Antibody replacements against an ASCH domain-containing protein

The target is an ASCH domain-containing protein from Alphaproteobacteria: MYRKFDLTNEHLKFLVKFSDKMNFQVDANFKIRCIGWNQEVSKKILFYIVNNEKVGTYSLPWLHERYPWSKSNIGDYILHVDFKGKPFAIVQIIKLELLCFKDITQNHTNFDGPPVRDINIWKKLHQEYWSRELKAINKKTTPEMPVVIEEFKCIFFIEDDLSDENSKKE

The starting antibody Fv, numbered sequentially along each chain, is: VH: QVQLVQSGAEVKKTGSSVKVSCKASGYTSTNYAVHWVRQAPGQALEWMGHFVTITDFIKYNDKFKGRVTLTVDRSMSTAYMELSSLRSEDTAMYYCKTGKPRFYYWGQGTMVTVSS VL: DIVMTQSPDSLAVSLGERATINCKSSQSLSQYSNVNLVLTWYQQKPGQPPKLLIYWTSLRASGVPDRFSGSGSGTDFTLTISSLQAEDVAVYYCQNNKNYPYTFGQGTKVEIK

The predicted pose of the binder on its target:
């Protein structure tokens, strides 16, 4: 989430392909994001997003000024890229909720991908992740830290298997 | 080609409501975002809100203070805009709009005249 | 709300000459430092709905002649008609697509001198 990606011609071509296929134009502002700390994790997260198994993401207002692309507004479109910055999916932010980290419940963590939905797993992983990211602003995780819960719907993704669908018919 | 056909002109009294329809034809998909835009005579365009059909996301311009309701009937490929508690300053041409890259499709407009 | 201010309010230009319309936003429309995809231009003739002219700040809609071009970033955007034709007599609007509400400029009327 906190890596910066410049807009490329490949991203623009993906947005055009989306709009042509879906009879729908992204005519609002969008952000480019990668979720996951390495290539393997990022691909798993993208898999959950495109299969509607992950329908939420989580950000820290404390980090929004330093990383403006990590801040969402309701109705925003997010271009999700893989770890190398290649365009993969488009989601729309449909709901935002602000609460303290300590007040996050199982209902909130159920928006995340299956392996991390359990609230104890979710909190441990996110405390570890955010402890690393908060070092950039000389802060540590606290129970009272604000968290924005971003609920989204996936509206388009790259079909990696278009040629694989043909090869599956062996 | 895609065509948006709106319902006919309406004359309304202050305090009543109006519901404008916008029927899409020529689409092969139910996925679109419909915007509603109005223009008072001799004035600039004003965005009223939109409905994104693939997500069911709706956003209204807060200027209308909850007087606008947007709905879609997917089976009829028809979008609706309802404006309640009409005032004389709501007299305007009302447009629906949708589109994809390189194309926007606009309805022909629906004139709504509000008189006391 | 983001206020969009166009200049001039009206513009008279001789056939074949350049027409330039400016649009200024009350807030930066840039999401990233190098690209702005959140500004739209429309052309409207009397008694007609608006027509899409330019989307994503600089891309021409289908069927729009090459004499139309859009540019800009941040708060300052420009629509240029490089060689004005008789059929270009219209009112031109810019629109913010960054944040709700998606506000329009007040319009610029272009006439033949």
């Amino acid at each position: 989430m906190y890596r910066k990606f410049d807009l490329t011609n490949e991203h623009l071509k993906f947005l055009v392909k989306f709009s042509d296929k879906m009879n729908f134009q992204v005519d609002a502002n969008f952000k480019i994001r990668c979720i996951g700390w390495n290539q393997e994790v990022s691909k798993k997260i993208l898999f959950y997003i495109v299969n509607n198994e992950k329908v939420g993401t989580y950000s820290l207002p404390w980090l929004h000024e330093r990383y403006p692309w990590s801040k969402s507004n309701i109705g925003d479109y997010i271009l999700h890229v893989d770890f190398k910055g290649k365009p993969f999916a488009i989601v729309q932010i449909i709901k935002l909720e602000l609460l303290c980290f300590k007040d996050i419940t199982q209902n909130h963590t159920n928006f995340d991908g299956p392996p991390v939905r359990d609230i104890n797993i979710w909190k441990k992983l996110h405390q570890e992740y955010w402890s690393r990211e908060l070092k950039a602003i000389n802060k540590k995780t606290t129970p009272e830290m604000p968290v924005v819960i971003e609920e989204f719907k996936c509206i388009f993704f790259i079909e990696d298997d278009l040629s694989d669908e043909n090869s599956k018919k062996e | 080609q895609v065509q948006l056909v709106q319902s006919g002109a309406e004359v309304k009294k202050t305090g009543s409501s109006v519901k404008v329809s916008c029927k899409a034809s020529g689409y092969t998909s139910t996925n679109y975002a419909v915007h509603w835009v109005r223009q008072a005579p001799g004035q600039a365009l004003e965005w009223m809100g939109h409905f994104v059909t693939i997500t069911d996301f709706i956003k209204y311009n807060d200027k209308f203070k909850g007087r606008v309701t947007l709905t879609v009937d997917r089976s009829m490929s028809t979008a609706y805009m309802e404006l309640s508690s009409l005032r004389s300053e709501d007299t305007a041409m009302y447009y629906c709009k949708t589109g994809k890259p390189r194309f926007y499709y606009w309805g022909q407009g629906t004139m709504v005249t509000v008189s006391s | 709300d983001i206020v969009m201010t166009q200049s001039p309010d009206s513009l008279a230009v001789s056939l074949g000459e350049r027409a330039t319309i400016n649009c200024k936003s009350s807030q930066s429309l840039s999401q990233y430092s190098n690209v702005n995809l959140v500004l739209t231009w429309y052309q409207q003739k009397p008694g007609q709905p608006p027509k899409l002219l330019i989307y994503w700040t600089s891309l021409r809609a289908s069927g729009v002649p090459d004499r139309f071009s859009g540019s800009g970033s941040g708060t300052d955007f420009t629509l240029t008609i490089s060689s004005l034709q008789a059929e270009d007599v219209a009112v031109y609007y810019c629109q913010n697509n960054k944040n709700y509400p998606y506000t329009f400029g007040q319009g610029t009327k272009v006439e033949i001198k």

All structures and outcomes here are predicted by computation, and none has been measured.

1. Light Y32→H replaces a CDR-L1 tyrosine that touches target K31, I32 and W69 and hydrogen-bonds to the I32 backbone. The mutant ranks worse than the starting template. Histidine contacts target L7 and I32 and bonds to the F30 backbone instead. In this setting, the smaller ring may fill the site less well.

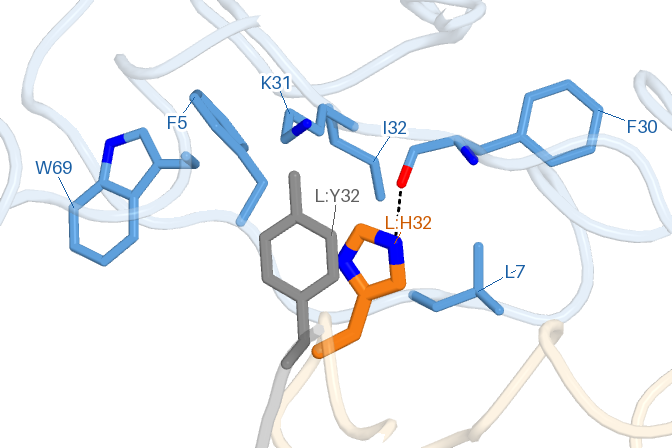
Light Y32→H near target F30, K31, I32 and W69, with the old side chain gray, the new one orange and the target blue. Each close-up shows one of several predicted models, with close polar atoms joined by dashes; the text follows the consensus of the predictions, so the two can differ.

2. Light Y55→T alters a framework residue with no lasting target contact. The replacement is predicted to be neutral, and the template stays. Threonine makes no lasting contact either, which probably explains the indifference.

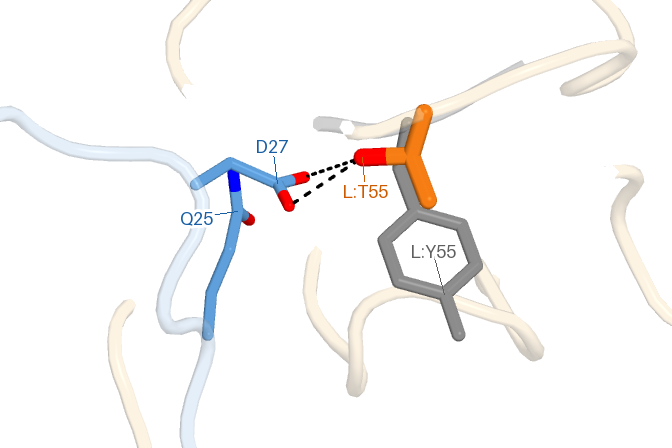
Light Y55→T near target Q25 and D27.

3. Heavy Y27→F, S29→Y and N31→Q change CDR-H1, where Y27 rests against target N23, N31 meets M22, and S29 grazes both. Predicted affinity is lower. Glutamine keeps the M22 contact, but neither new ring engages the target. Losing the contact with N23 may contribute, though the replacements cannot be judged separately.

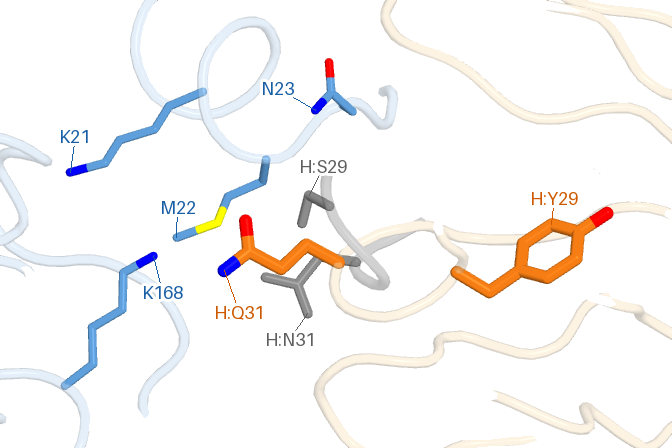
Heavy N31→Q and S29→Y near target M22 and N23.

4. Light V38→N replaces a CDR-L1 valine lying against target N29. The ranking is essentially unchanged, so valine stays. Asparagine touches target A28 instead, while light N97 and K98 lose contacts with N29. This edge of the interface appears to tolerate some rearrangement.

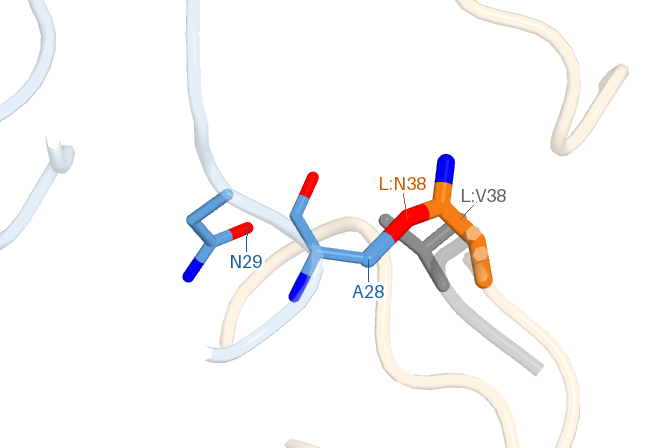
Light V38→N near target A28 and N29.

5. Heavy P101→L replaces a CDR-H3 proline that touches target S19 and Q25. The mutant ranks better and becomes the template. Leucine keeps both contacts, reaches target V16 and forms a backbone hydrogen bond with S19. The gain plausibly comes from a longer nonpolar side chain together with a backbone NH, which proline lacks.

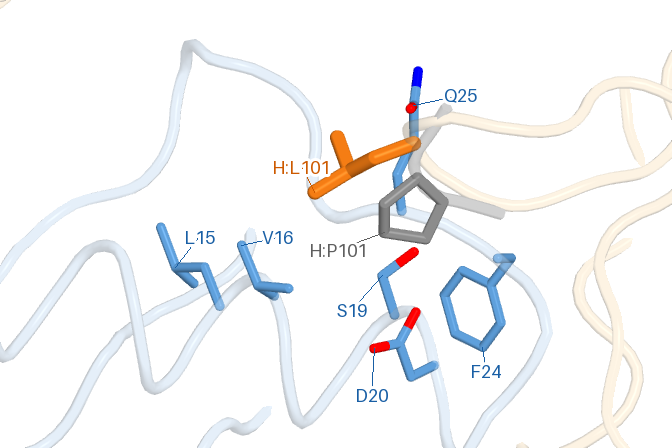
Heavy P101→L near target V16, S19 and Q25.

6. Heavy S29→R, Y32→L and F57→W come together. S29 and Y32 only brush the target around N23, whereas F57, in CDR-H2, lies against target I74, G75 and Q92. The set is computed to be unfavorable. Arginine finds no partner, leucine touches N23, and tryptophan loses Q92. Heavy T55 also loses its backbone bond to target K153, so the bulkier ring may disturb CDR-H2.

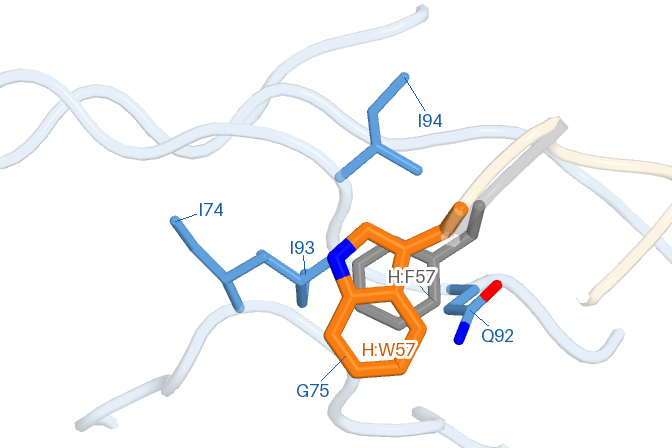
Heavy F57→W near target I74, G75 and Q92.

7. Heavy T55→D replaces a CDR-H2 threonine that touches target Q92 and K153, hydrogen-bonding to the former and, through the backbone, to the latter. Predicted affinity is far lower. No reliable binding pose emerges, so new contacts cannot be assigned. Despite the nearby lysine, a carboxylate may be costly to bury beside target I94 and I155.

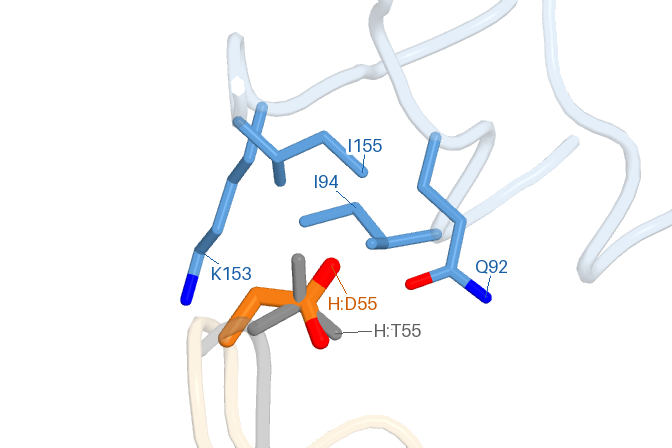
Heavy T55→D, overlaid on the template's pose, near target Q92, I94, K153 and I155.

8. Light Y32→H returns, with light K98→Y and Y100→R in CDR-L3. In this template Y32 touches target L7, F30 and I32, while K98 merely skirts D27 to N29, and Y100 skirts I74 and G75. The mutant ranks far better, and all three replacements enter the template. Histidine preserves the tyrosine's contacts. Y98 lies against target A28 and N29, with a backbone-to-backbone bond to N29. R100 forms a salt bridge with target D27 and hydrogen-bonds to Y77 and the G75 backbone. Since histidine alone was unfavorable earlier, the CDR-L3 pair is the likelier source of the gain.

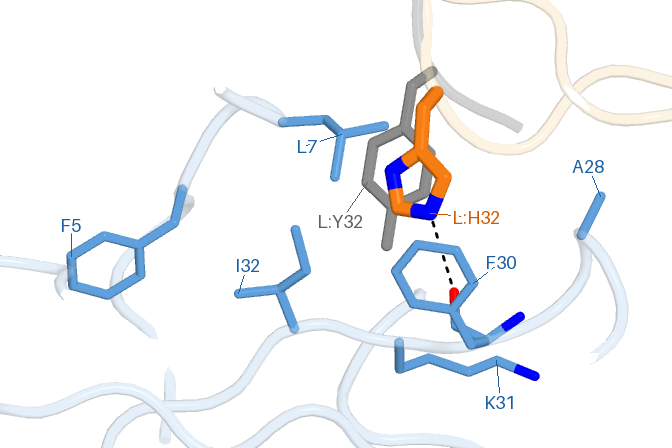
Light Y32→H near target L7, F30 and I32.

9. Heavy L101→K replaces the leucine that now touches target Q25 and bonds through its backbone to S19. The replacement is expected to hurt. Lysine contacts target V16 and S19 and forms a salt bridge with D20, but heavy R102 loses its own bridge to D20. The extra charge seems to compete for a partner already served.

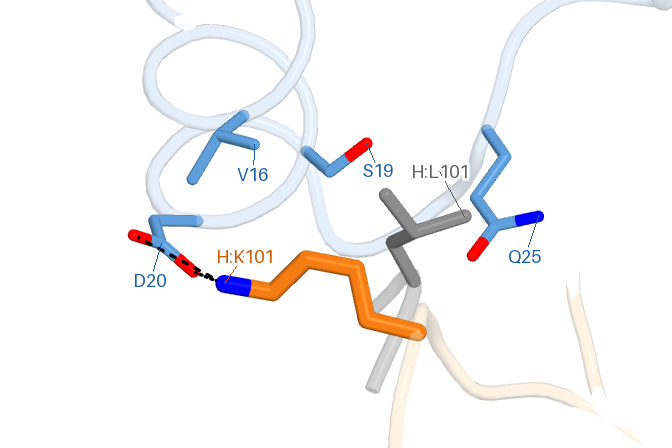
Heavy L101→K near target V16, S19, D20 and Q25.

10. Light Y98→G, R100→Y and Y102→F alter the CDR-L3 residues around target D27: Y98 covers A28 and N29, R100 supplies the salt bridge, and Y102 hydrogen-bonds to D27. The combination is predicted to be strongly deleterious. Glycine retains only a backbone bond to N29, tyrosine merely touches G75, and phenylalanine meets D27 without a hydroxyl to offer. Both the lost packing and the aspartate's lost polar partners probably matter.

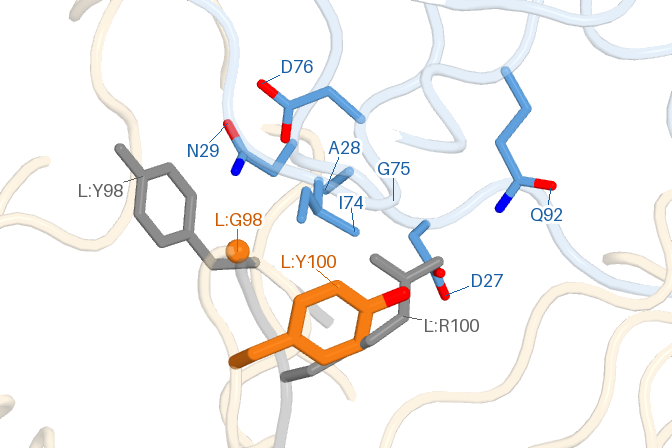
Light R100→Y and Y98→G near target D27, A28, N29 and G75.

11. Heavy Y104→D replaces a CDR-H3 tyrosine hydrogen-bonded to target Q25, while light R100→Y and Y102→F again replace the partners of target D27. The mutant ranks far worse. Heavy D104 makes no lasting contact, light Y100 hardly reaches the target, and F102 only rests against D27. Light Y98 is present this time, so its ring evidently cannot offset these losses.

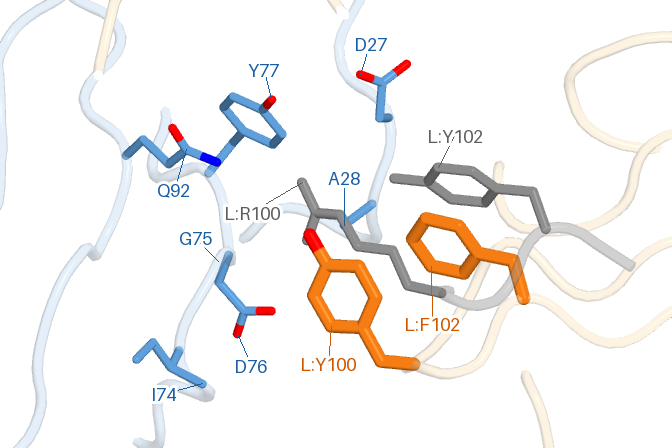
Light R100→Y and Y102→F near target D27, G75 and Y77.

12. Heavy V52→I, T55→S and Y104→F are conservative replacements of residues that meet, respectively, target F24, Q92 with K153, and Q25. Predicted affinity is about the same, and the template stands. Isoleucine still touches F24, and serine keeps the Q92 hydrogen bond but loses K153. Phenylalanine gives up the Q25 bond. New hydrogen bonds from heavy N31 and K100 to the target may compensate.

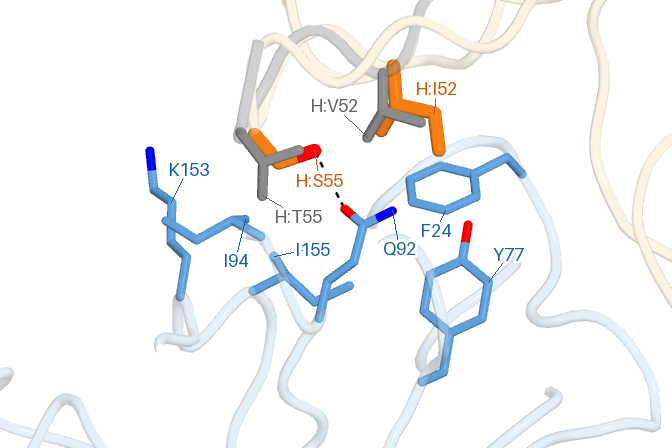
Heavy T55→S and V52→I near target F24, Q92 and K153.

13. Heavy Y32→G accompanies light Y98→F and N99→D. Heavy Y32 grazes target M22 to F24, light Y98 covers A28 and N29, and N99 sits loosely by D27 and N29. Together they are computed to be neutral and are not retained. Glycine remains peripheral, and phenylalanine reproduces the tyrosine's contacts, suggesting that the hydroxyl is dispensable. Aspartate brings a like charge close to target D27 without an evident net penalty.

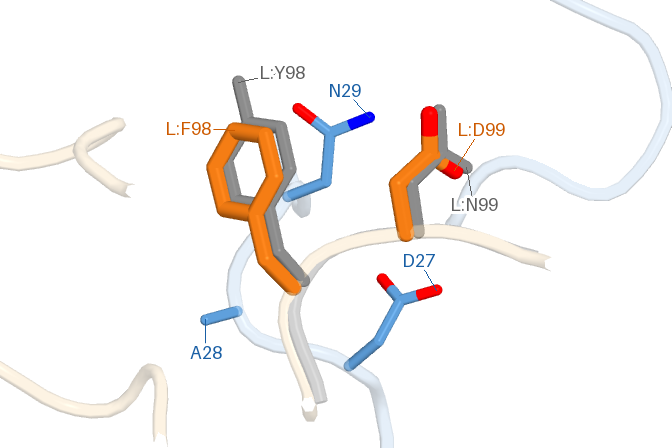
Light Y98→F and N99→D near target D27, A28 and N29.

14. Heavy F57→Y and K100→F accompany light R100→Y. F57 touches target I74, G75 and Q92, K100 touches D20 and N23, and R100 bridges to D27. The predicted effect is strongly unfavorable. Heavy Y57 adds a hydrogen bond to the I74 backbone and heavy F100 extends to S19 and F24, but light Y100 loses the arginine's polar network. Every mutant that removes this arginine falls sharply, which implicates it, although it is never changed alone.

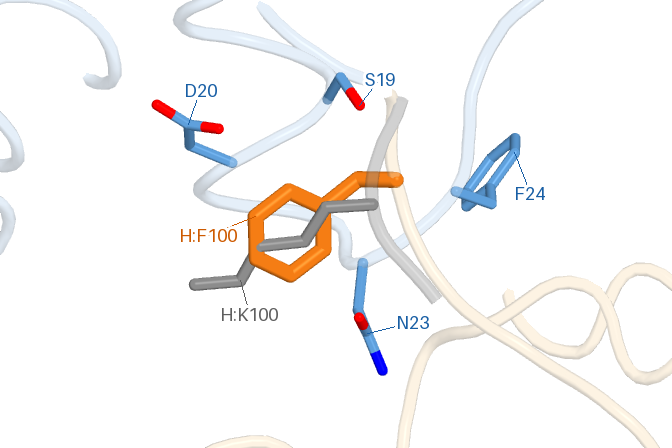
Heavy K100→F near target S19, D20, N23 and F24.

The best design is mutant 8, which carries heavy P101→L and light Y32→H, K98→Y and Y100→R and ranks far better than the start: VH: QVQLVQSGAEVKKTGSSVKVSCKASGYTSTNYAVHWVRQAPGQALEWMGHFVTITDFIKYNDKFKGRVTLTVDRSMSTAYMELSSLRSEDTAMYYCKTGKLRFYYWGQGTMVTVSS VL: DIVMTQSPDSLAVSLGERATINCKSSQSLSQHSNVNLVLTWYQQKPGQPPKLLIYWTSLRASGVPDRFSGSGSGTDFTLTISSLQAEDVAVYYCQNNYNRPYTFGQGTKVEIK

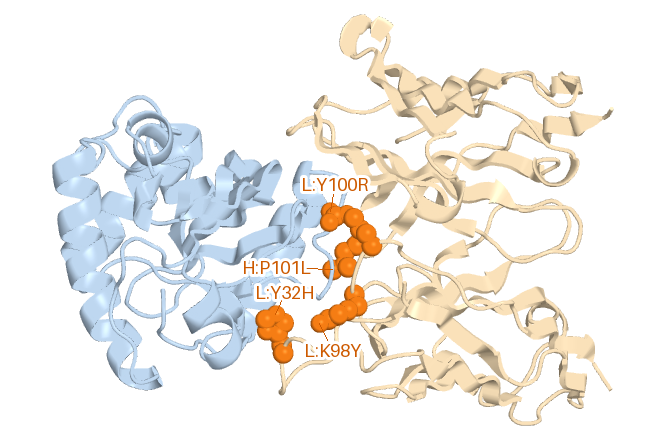
The final complex, with the target pale blue, the antibody pale orange and the replaced side chains as orange spheres.

The predictions favor an antibody that grips the target's loop from N23 to F30, above all with an arginine at light 100 that links D27, G75 and Y77. They also favor keeping light Y102 as a hydrogen-bond partner for D27, and an aromatic ring at light 98 over A28 and N29. Beside the target's helix, leucine is preferred at heavy 101, with heavy R102 left to pair with D20. Heavy 55 suits a small hydroxyl side chain facing Q92, and heavy 52 an aliphatic one against F24. Heavy F57 and light L37 and W56 supply further nonpolar contact, though the last two are never varied.

The models disfavor aspartate at heavy 55, lysine or proline at heavy 101, and combinations that strip D27 of its partners. Histidine at light 32 appears acceptable in the final context but is unfavorable alone in the starting one.